The target is a DUF1048 domain-containing protein from the Terrabacteria group.

Target sequence: MGLMADKQAWRAHVAAVHDLPRDYEVVYLEIQKYVFKVGPVAADGQEKLLAELLQLFQDGAERQADVLDVTGHDVAAFADELIAGVGGVTLMDRYLAE

Starting minibinder sequence: SLNDLLFKIEVGGKVFRVSMSEDELFEILKKMSWDDVVEANRLASEAFAKTKSPIIRQFLQNLGGAVHRAMQKAAPEPD

Modelled complex:
Amino acid sequence: MGLMADKQAWRAHVAAVHDLPRDYEVVYLEIQKYVFKVGPVAADGQEKLLAELLQLFQDGAERQADVLDVTGHDVAAFADELIAGVGGVTLMDRYLAE
Amino acid sequence: SLNDLLFKIEVGGKVFRVSMSEDELFEILKKMSWDDVVEANRLASEAFAKTKSPIIRQFLQNLGGAVHRAMQKAAPEPD
């Protein structure tokens, strides 16, 4: 059962995002917005991506790493790599595949 | 030319049309059940993977943004 399976699962996930340090929370939310607009091929890929992103950021925050050390300085490139990793297709990938 | 393609997404008895703005799509989605919102997201993601039309892709991105807003509205506010 994924984080979009019911409203309570989604609310629990978002609550955990809000518990992140502010810098992590901001970057997470920008990636989340990006994922919905360019998204993986299937909704369960989005669920897996967002769950793994939250875990990665929680781990980074726990070791007091800067969020940009976790993502790299090009956050959009990082997001594209996450999308590709779950079998998704980025906007650039679709455009160039023509 | 693909400019004459008529495309829409139908879910929960509602029709989402290419001509609708993200704000208009959100106004429809915010009144729908959670399951219908998630289904709209699934259909949008599926169609986005299959289409090459820039106009349809822009609509699907707008729909994805509206779904995001509807789902965020269901979530708790930040601390």

All structures and outcomes here are computed, so the rankings reflect predicted interfaces and not measured affinities.

## Trial 1: position 41

The change p.Asn41Gln lengthens a side chain in the binder's third helix that packs against target Phe36 and hydrogen-bonds to target Gln46. The variant ranks lower than the starting design, which remains the reference. Glutamine keeps both interactions, so the contacts do not explain the drop. Its extra methylene may make the same geometry harder to hold.

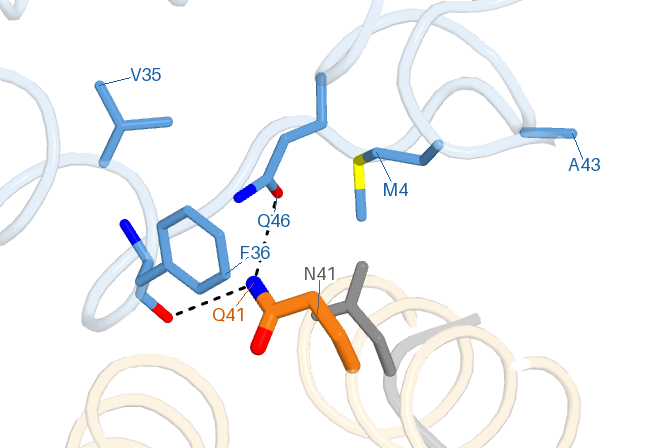
The p.Asn41Gln site near target Phe36 and Gln46, with the old side chain in gray, the new one in orange and target residues in blue. Here and below, any dashes link polar atoms that lie close in one sampled model; the text goes by what most predictions agree on, which may be fewer bonds.

## Trial 2: positions 42 and 74

In p.Arg42Gln/p.Ala74Thr, the original arginine rests against target Ala43. The alanine, in the binder's fourth helix, touches target Lys7 and hydrogen-bonds through its backbone to target Arg11. Together the changes are expected to reduce affinity. The variant cannot be placed reliably on the target, so its contacts are unknown and either change could be responsible.

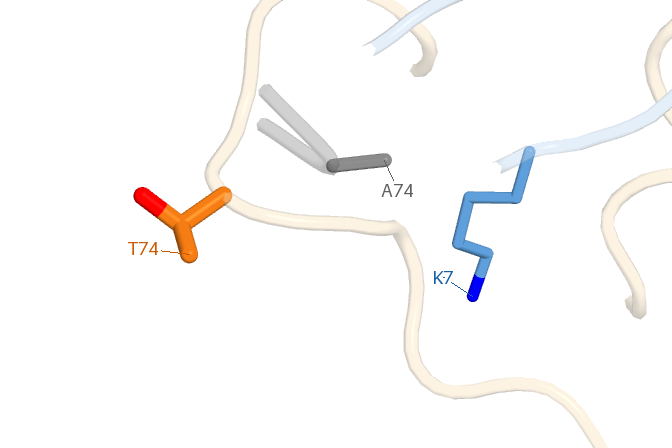
The p.Ala74Thr site beside target Lys7.

## Trial 3: positions 67, 72 and 75

The changes p.Val67Leu/p.Gln72Arg/p.Ala75Gln all lie in the fourth helix. Val67 contacts target Phe36, Ala75 contacts target Val14, and Gln72 only grazes target Trp10, Val14, Leu29 and Gln32. This variant ranks far lower. No dependable binding pose emerges, although crowding or added polarity against a largely hydrophobic surface could plausibly contribute.

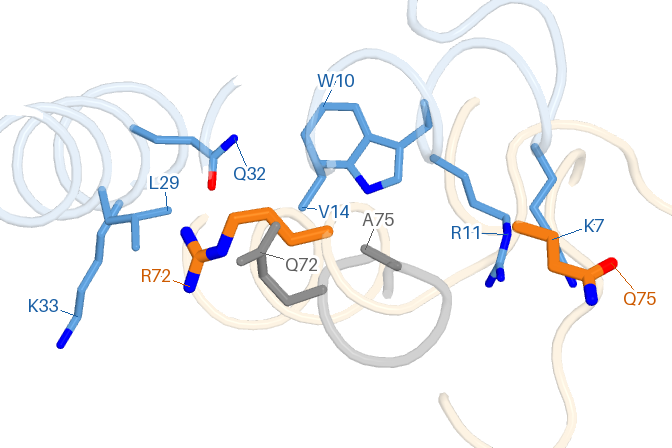
The changes p.Gln72Arg and p.Ala75Gln, overlaid on the reference pose near target Trp10, Val14, Leu29 and Gln32.

## Trial 4: positions 41 and 75

The pair p.Asn41Gln/p.Ala75Leu replaces the asparagine that meets target Phe36 and Gln46 and the alanine that meets target Val14. Predicted affinity falls sharply. The pose is too uncertain to assign contacts. Because p.Asn41Gln alone costs less, leucine probably adds to the penalty, perhaps because position 75 has little spare room.

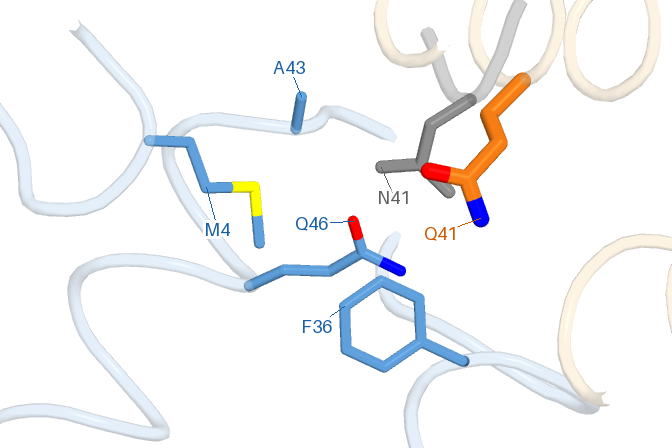
The change p.Asn41Gln, superimposed on the reference pose near target Phe36 and Gln46.

## Trial 5: position 72

With p.Gln72Met, methionine replaces the glutamine that lightly brushes target Trp10, Val14, Leu29 and Gln32. The change is expected to enhance affinity, and this variant becomes the reference. Met72 packs against target Val14. A flexible, nonpolar side chain probably suits this hydrophobic patch better than an amide, which gives up favorable interactions with water when buried.

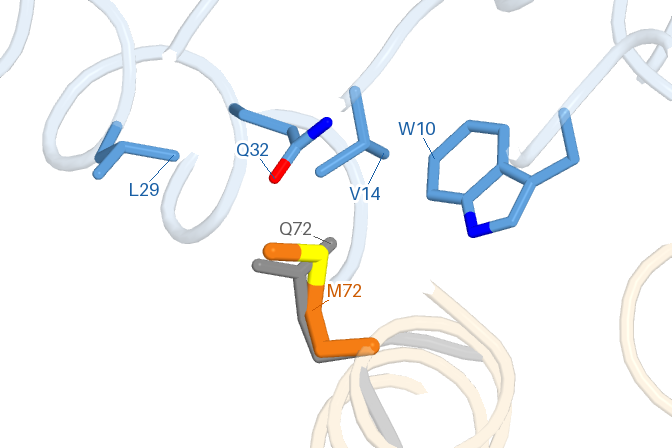
The p.Gln72Met site among target Trp10, Val14, Leu29 and Gln32.

## Trial 6: positions 46, 74 and 77

This trial combines p.Glu46Arg/p.Ala74Leu/p.Glu77Asp. Binder Glu46 has no consistent partner, the backbone of Ala74 bonds to target Arg11, and Glu77, in the C-terminal tail, skims target His18. The combination ranks far below the reference.

Arg46 also lacks a partner, and Leu74 only grazes target Lys7. Backbone hydrogen bonds to target Arg11 now come from Ala75 and Asp77, while binder Pro76 loses its contacts with target Arg11, Val14 and His18. The tail appears to shift, but which change drives the decline is unresolved.

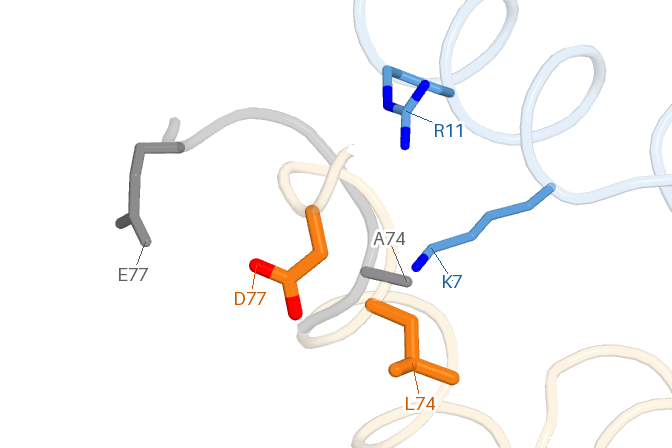
The changes p.Ala74Leu and p.Glu77Asp near target Lys7 and Arg11.

## Trial 7: position 34

The change p.Trp34Tyr alters a third-helix residue that hydrogen-bonds to the backbone of target Met4 and packs against target Asp6, Lys7 and Trp10. The ranking is essentially unchanged, and the reference keeps tryptophan.

Tyrosine preserves the hydrogen bond and lies against target Met4, Lys7 and Trp10, suggesting that either ring can supply a flat surface and a hydrogen-bond donor. Binder Pro76 again loses its contacts, while Ala75 and Glu77 gain packing with target Arg11 and His18, respectively. Losing the Pro76 contacts therefore need not be costly.

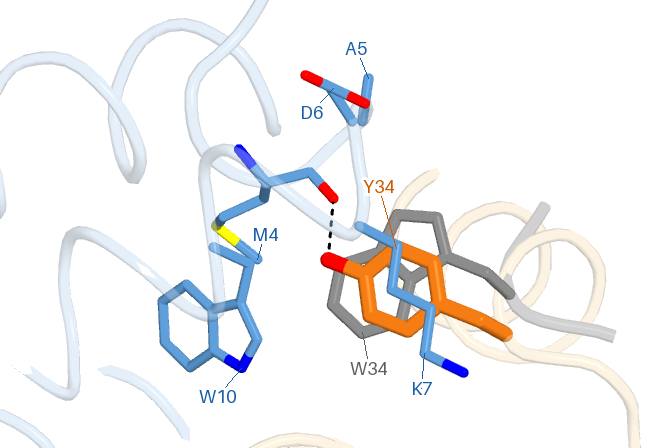
The p.Trp34Tyr site beside target Met4, Asp6, Lys7 and Trp10.

## Trial 8: positions 45, 49 and 72

Before p.Ser45Thr/p.Ala49Asp/p.Met72Glu, Ser45 lightly touches target Pro40, Val41 and Gln46, Ala49 grazes target Arg94, and Met72 packs against target Val14. A large reduction in affinity is expected.

Thr45 gains packing with target Val41, but Asp49 only brushes target Pro40 and Glu72 holds no stable contact. The binder's tail also lets go of target His18. Placing carboxylates beside nonpolar residues is a likely cost, consistent with trial 5, though no change is isolated here.

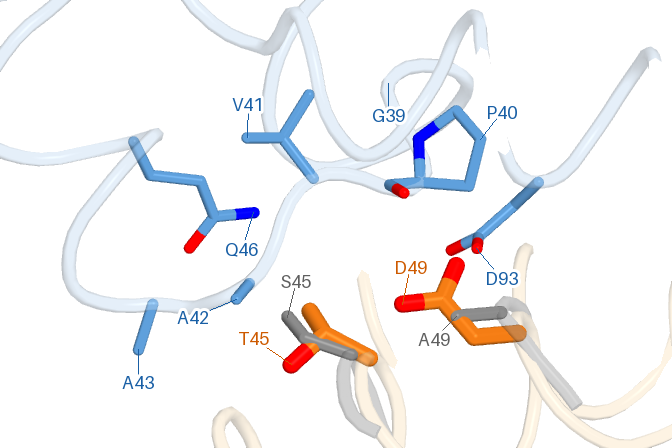
The changes p.Ser45Thr and p.Ala49Asp near target Pro40, Val41 and Gln46.

## Trial 9: positions 48, 49 and 74

In p.Phe48Tyr/p.Ala49Gly/p.Ala74Tyr, the first two original residues make marginal contact with target Gly39 and Arg94, respectively, and the backbone of Ala74 bonds to target Arg11. The variant ranks about level with the reference and is not carried forward.

Tyr48 packs against target Pro40, while Gly49 has no lasting contact. Tyr74 lies against target Lys7 and keeps the backbone bond, and binder Trp34 adds packing with target Met4. Gains and losses may cancel, but position 74 can evidently accommodate a large ring in this setting.

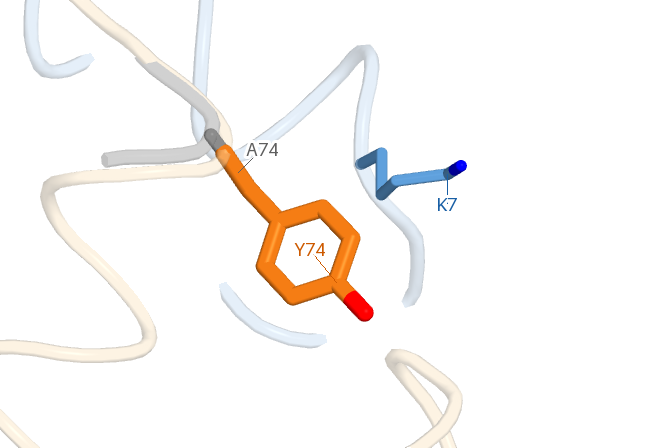
The p.Ala74Tyr site next to target Lys7.

## Trial 10: positions 38, 49 and 78

The set p.Val38Ala/p.Ala49Val/p.Pro78Ile replaces binder residues that graze target Met4, graze target Arg94 and pack against target His18, respectively. It ranks much lower.

Ala38 still just reaches target Met4, Val49 brushes target Pro40, and Ile78 has no persistent contact. The Pro76 contacts disappear too. Removing a proline may loosen the tail, and β-branched valine favors helices less than alanine does, but these effects cannot be separated.

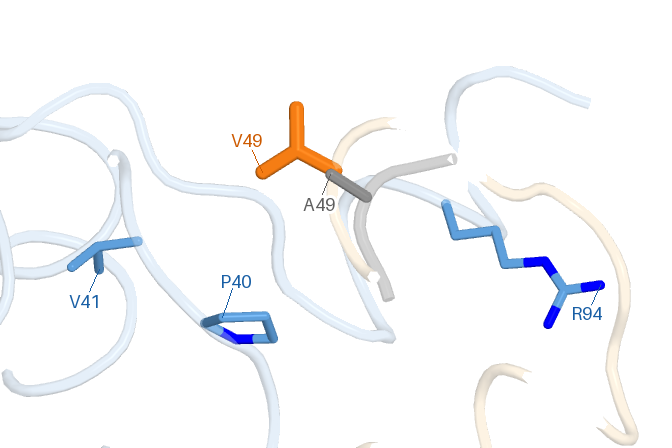
The p.Ala49Val site near target Pro40, Val41 and Arg94.

## Trial 11: positions 67 and 74

The changes p.Val67Phe/p.Ala74Ser affect the valine against target Phe36 and the alanine whose backbone bonds to target Arg11. The pair is expected to reduce affinity. Phe67 contacts both target Met4 and Phe36, and Ser74 retains the backbone bond, so the contacts offer no clear explanation. The larger ring may fit with strain, or serine may weaken the helix.

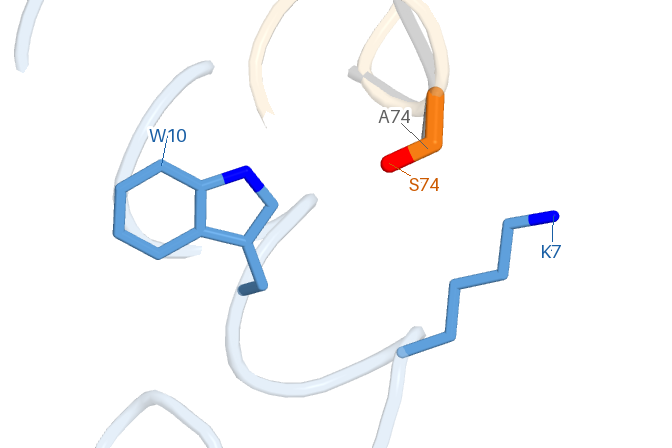
The p.Ala74Ser site near target Lys7 and Trp10.

## Trial 12: positions 52 and 61

In p.Lys52Glu/p.Gln61Met, the lysine is a loop residue with no regular target contact, and the glutamine, in the fourth helix, only skims target Lys37. The variant ranks higher and becomes the reference, carrying both changes forward.

Glu52 stays clear of the target, whereas Met61 packs against target Lys37, Val38 and Leu91. Elsewhere in the binder, Ser45 gains packing with target Pro40, the Phe48 backbone bonds to target Arg94, and Arg57 forms a salt bridge with target Glu98, while Pro76 disengages. Methionine's hydrophobic packing is the more visible explanation, but the charge reversal may also contribute.

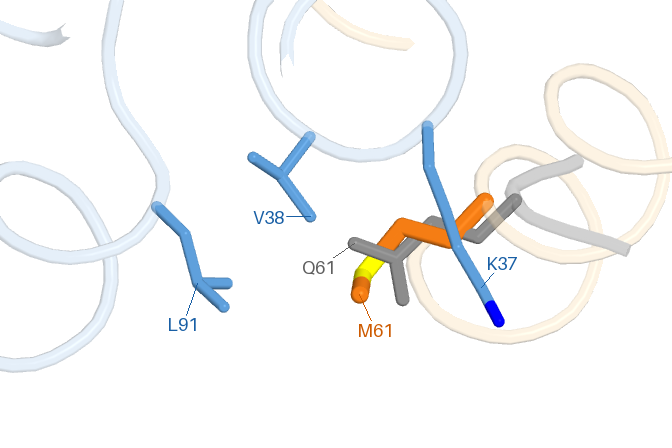
The p.Gln61Met site beside target Lys37, Val38 and Leu91.

## Trial 13: positions 45, 57 and 69

The next changes are p.Ser45Asn/p.Arg57Lys/p.Arg69Asp. Ser45 packs against target Pro40 and hydrogen-bonds to the backbone of target Val41. Arg57 pairs with target Glu98 but also presses against the like-charged target Arg94, and Arg69 has no settled partner. The set is expected to enhance affinity, and all three changes enter the reference.

Asn45 hydrogen-bonds to target Gln46, and Lys57 makes no sustained contact. Asp69 forms a salt bridge with target Lys33, as does the unchanged binder Glu22. The backbone bonds from binder Phe48 and Ala49 to target Arg94 are lost, along with Met61's contact with target Leu91. Better charge matching around target Lys33 and less repulsion near target Arg94 plausibly outweigh these losses, though individual contributions are unknown.

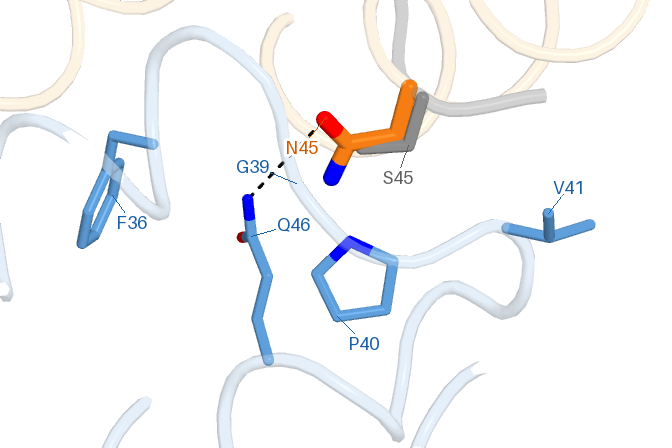
The p.Ser45Asn site near target Pro40, Val41 and Gln46.

## Trial 14: positions 41, 49 and 64

For p.Asn41Gln/p.Ala49Leu/p.Gly64Arg, the reference has Asn41 against target Phe36 and Gln46, Ala49 against target Val41, and Gly64 just touching target Phe36 and Lys37. The variant ranks lower.

Arg64 packs against target Phe36 and Lys37 and hydrogen-bonds to their backbones and that of target Gly39. Leu49 meets target Pro40, and binder Trp34 and Val38 gain contact with target Ala5. Gln41 keeps its hydrogen bond, but both it and binder Val67 lose their packing against target Phe36. Arginine may displace existing contacts, although p.Asn41Gln is already unfavorable alone.

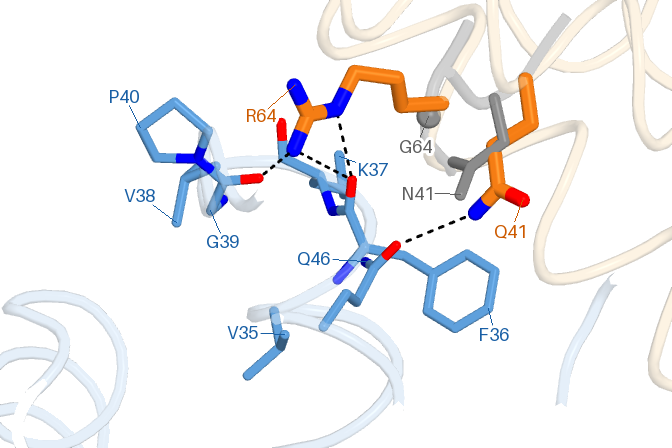
The changes p.Gly64Arg and p.Asn41Gln around target Phe36, Lys37, Gly39 and Gln46.

## Trial 15: positions 49 and 74

The pair p.Ala49Thr/p.Ala74Gly replaces alanines that pack against target Val41 and brush target Lys7, respectively. Affinity is expected to drop steeply.

Thr49 has no stable contact, and Gly74 still grazes target Lys7. Binder Asn45 and Met72 gain contacts, but binder Glu22 and Asp69 lose their salt bridges to target Lys33. Both new residues favor helices less than alanine does, which could disturb the interface at a distance.

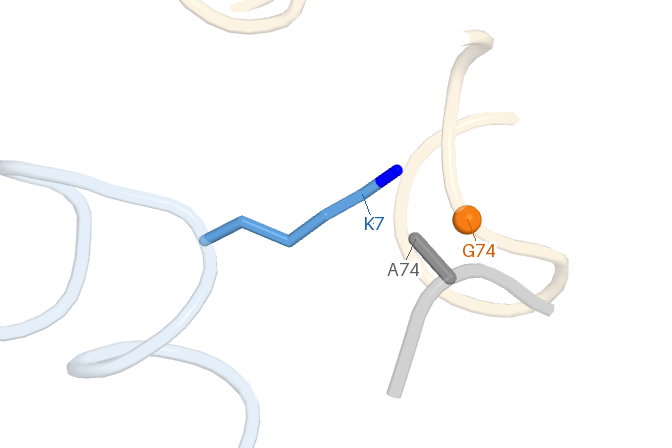
The p.Ala74Gly site beside target Lys7.

## Trial 16: positions 34, 61 and 72

In p.Trp34Met/p.Met61Glu/p.Met72Tyr, the original tryptophan hydrogen-bonds to the backbone of target Met4 and packs against it and target Asp6, Lys7 and Trp10. Met61 covers target Lys37 and Val38, and Met72 touches target Val14. The variant ranks far lower and is not retained.

No trustworthy pose is available. Losing the ring and donor at 34, adding charge at 61 or introducing rigid bulk at 72 could each contribute.

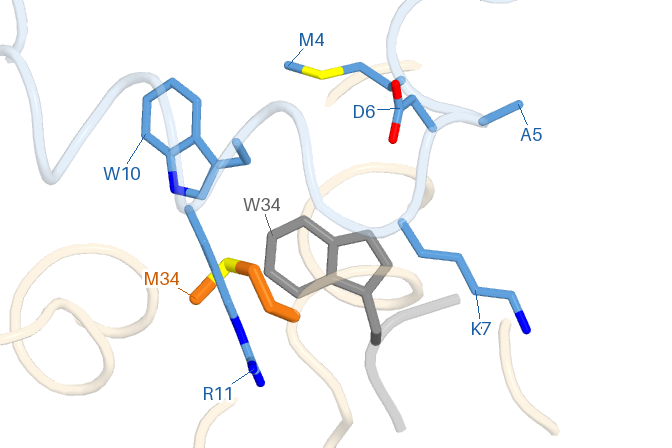
The p.Trp34Met site near target Met4, Asp6, Lys7 and Trp10.

## Final design and target preferences

The best design comes from trial 13 and carries p.Ser45Asn/p.Lys52Glu/p.Arg57Lys/p.Gln61Met/p.Arg69Asp/p.Gln72Met. It ranks far higher than the starting design, and its interface is predicted with confidence.

Final sequence: SLNDLLFKIEVGGKVFRVSMSEDELFEILKKMSWDDVVEANRLANEAFAKTESPIIKQFLMNLGGAVHDAMMKAAPEPD

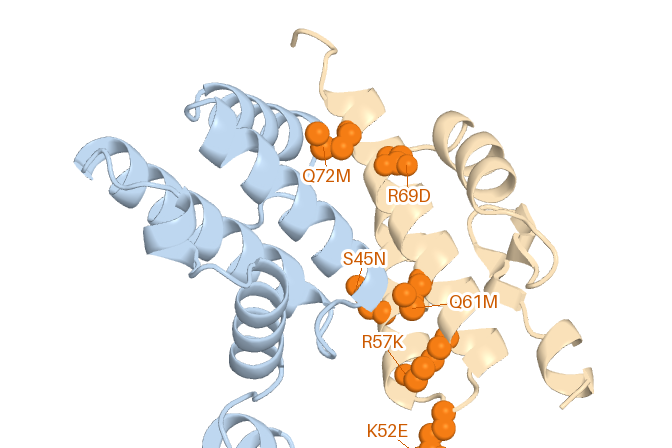
The final complex, with the target in pale blue, the binder in pale orange and side chains that differ from the start as orange spheres.

The predictions favor hydrophobic packing supported by well-placed polar groups. Binder position 34 suits an aromatic hydrogen-bond donor, tryptophan or tyrosine, against target Met4, Lys7 and Trp10. Binder Asn41, Val67, His68 and Met71 surround target Phe36, with His68 also bonding to target Gln32 and Met71 reaching target Met4 and Trp10, although these last two positions are never varied. Methionine is favored at 72 against target Val14 and, less directly, at 61 against target Lys37 and Val38.

On the polar side, the favored arrangement directs asparagines at binder positions 41 and 45 toward target Gln46. It also sets acidic residues at 22 and 69 against target Lys33, with Glu22 reaching target Lys37 as well.

The predictions argue against lengthening binder Asn41. More tentatively, since the evidence comes from combined changes, they disfavor enlarging binder Ala49, Val67 or Ala75, placing charge at 61 or 72, and replacing Ala74 with glycine, serine, threonine or leucine. They do not reliably reward added contacts, particularly when the packing around target Phe36 or the salt bridges to target Lys33 are lost in exchange.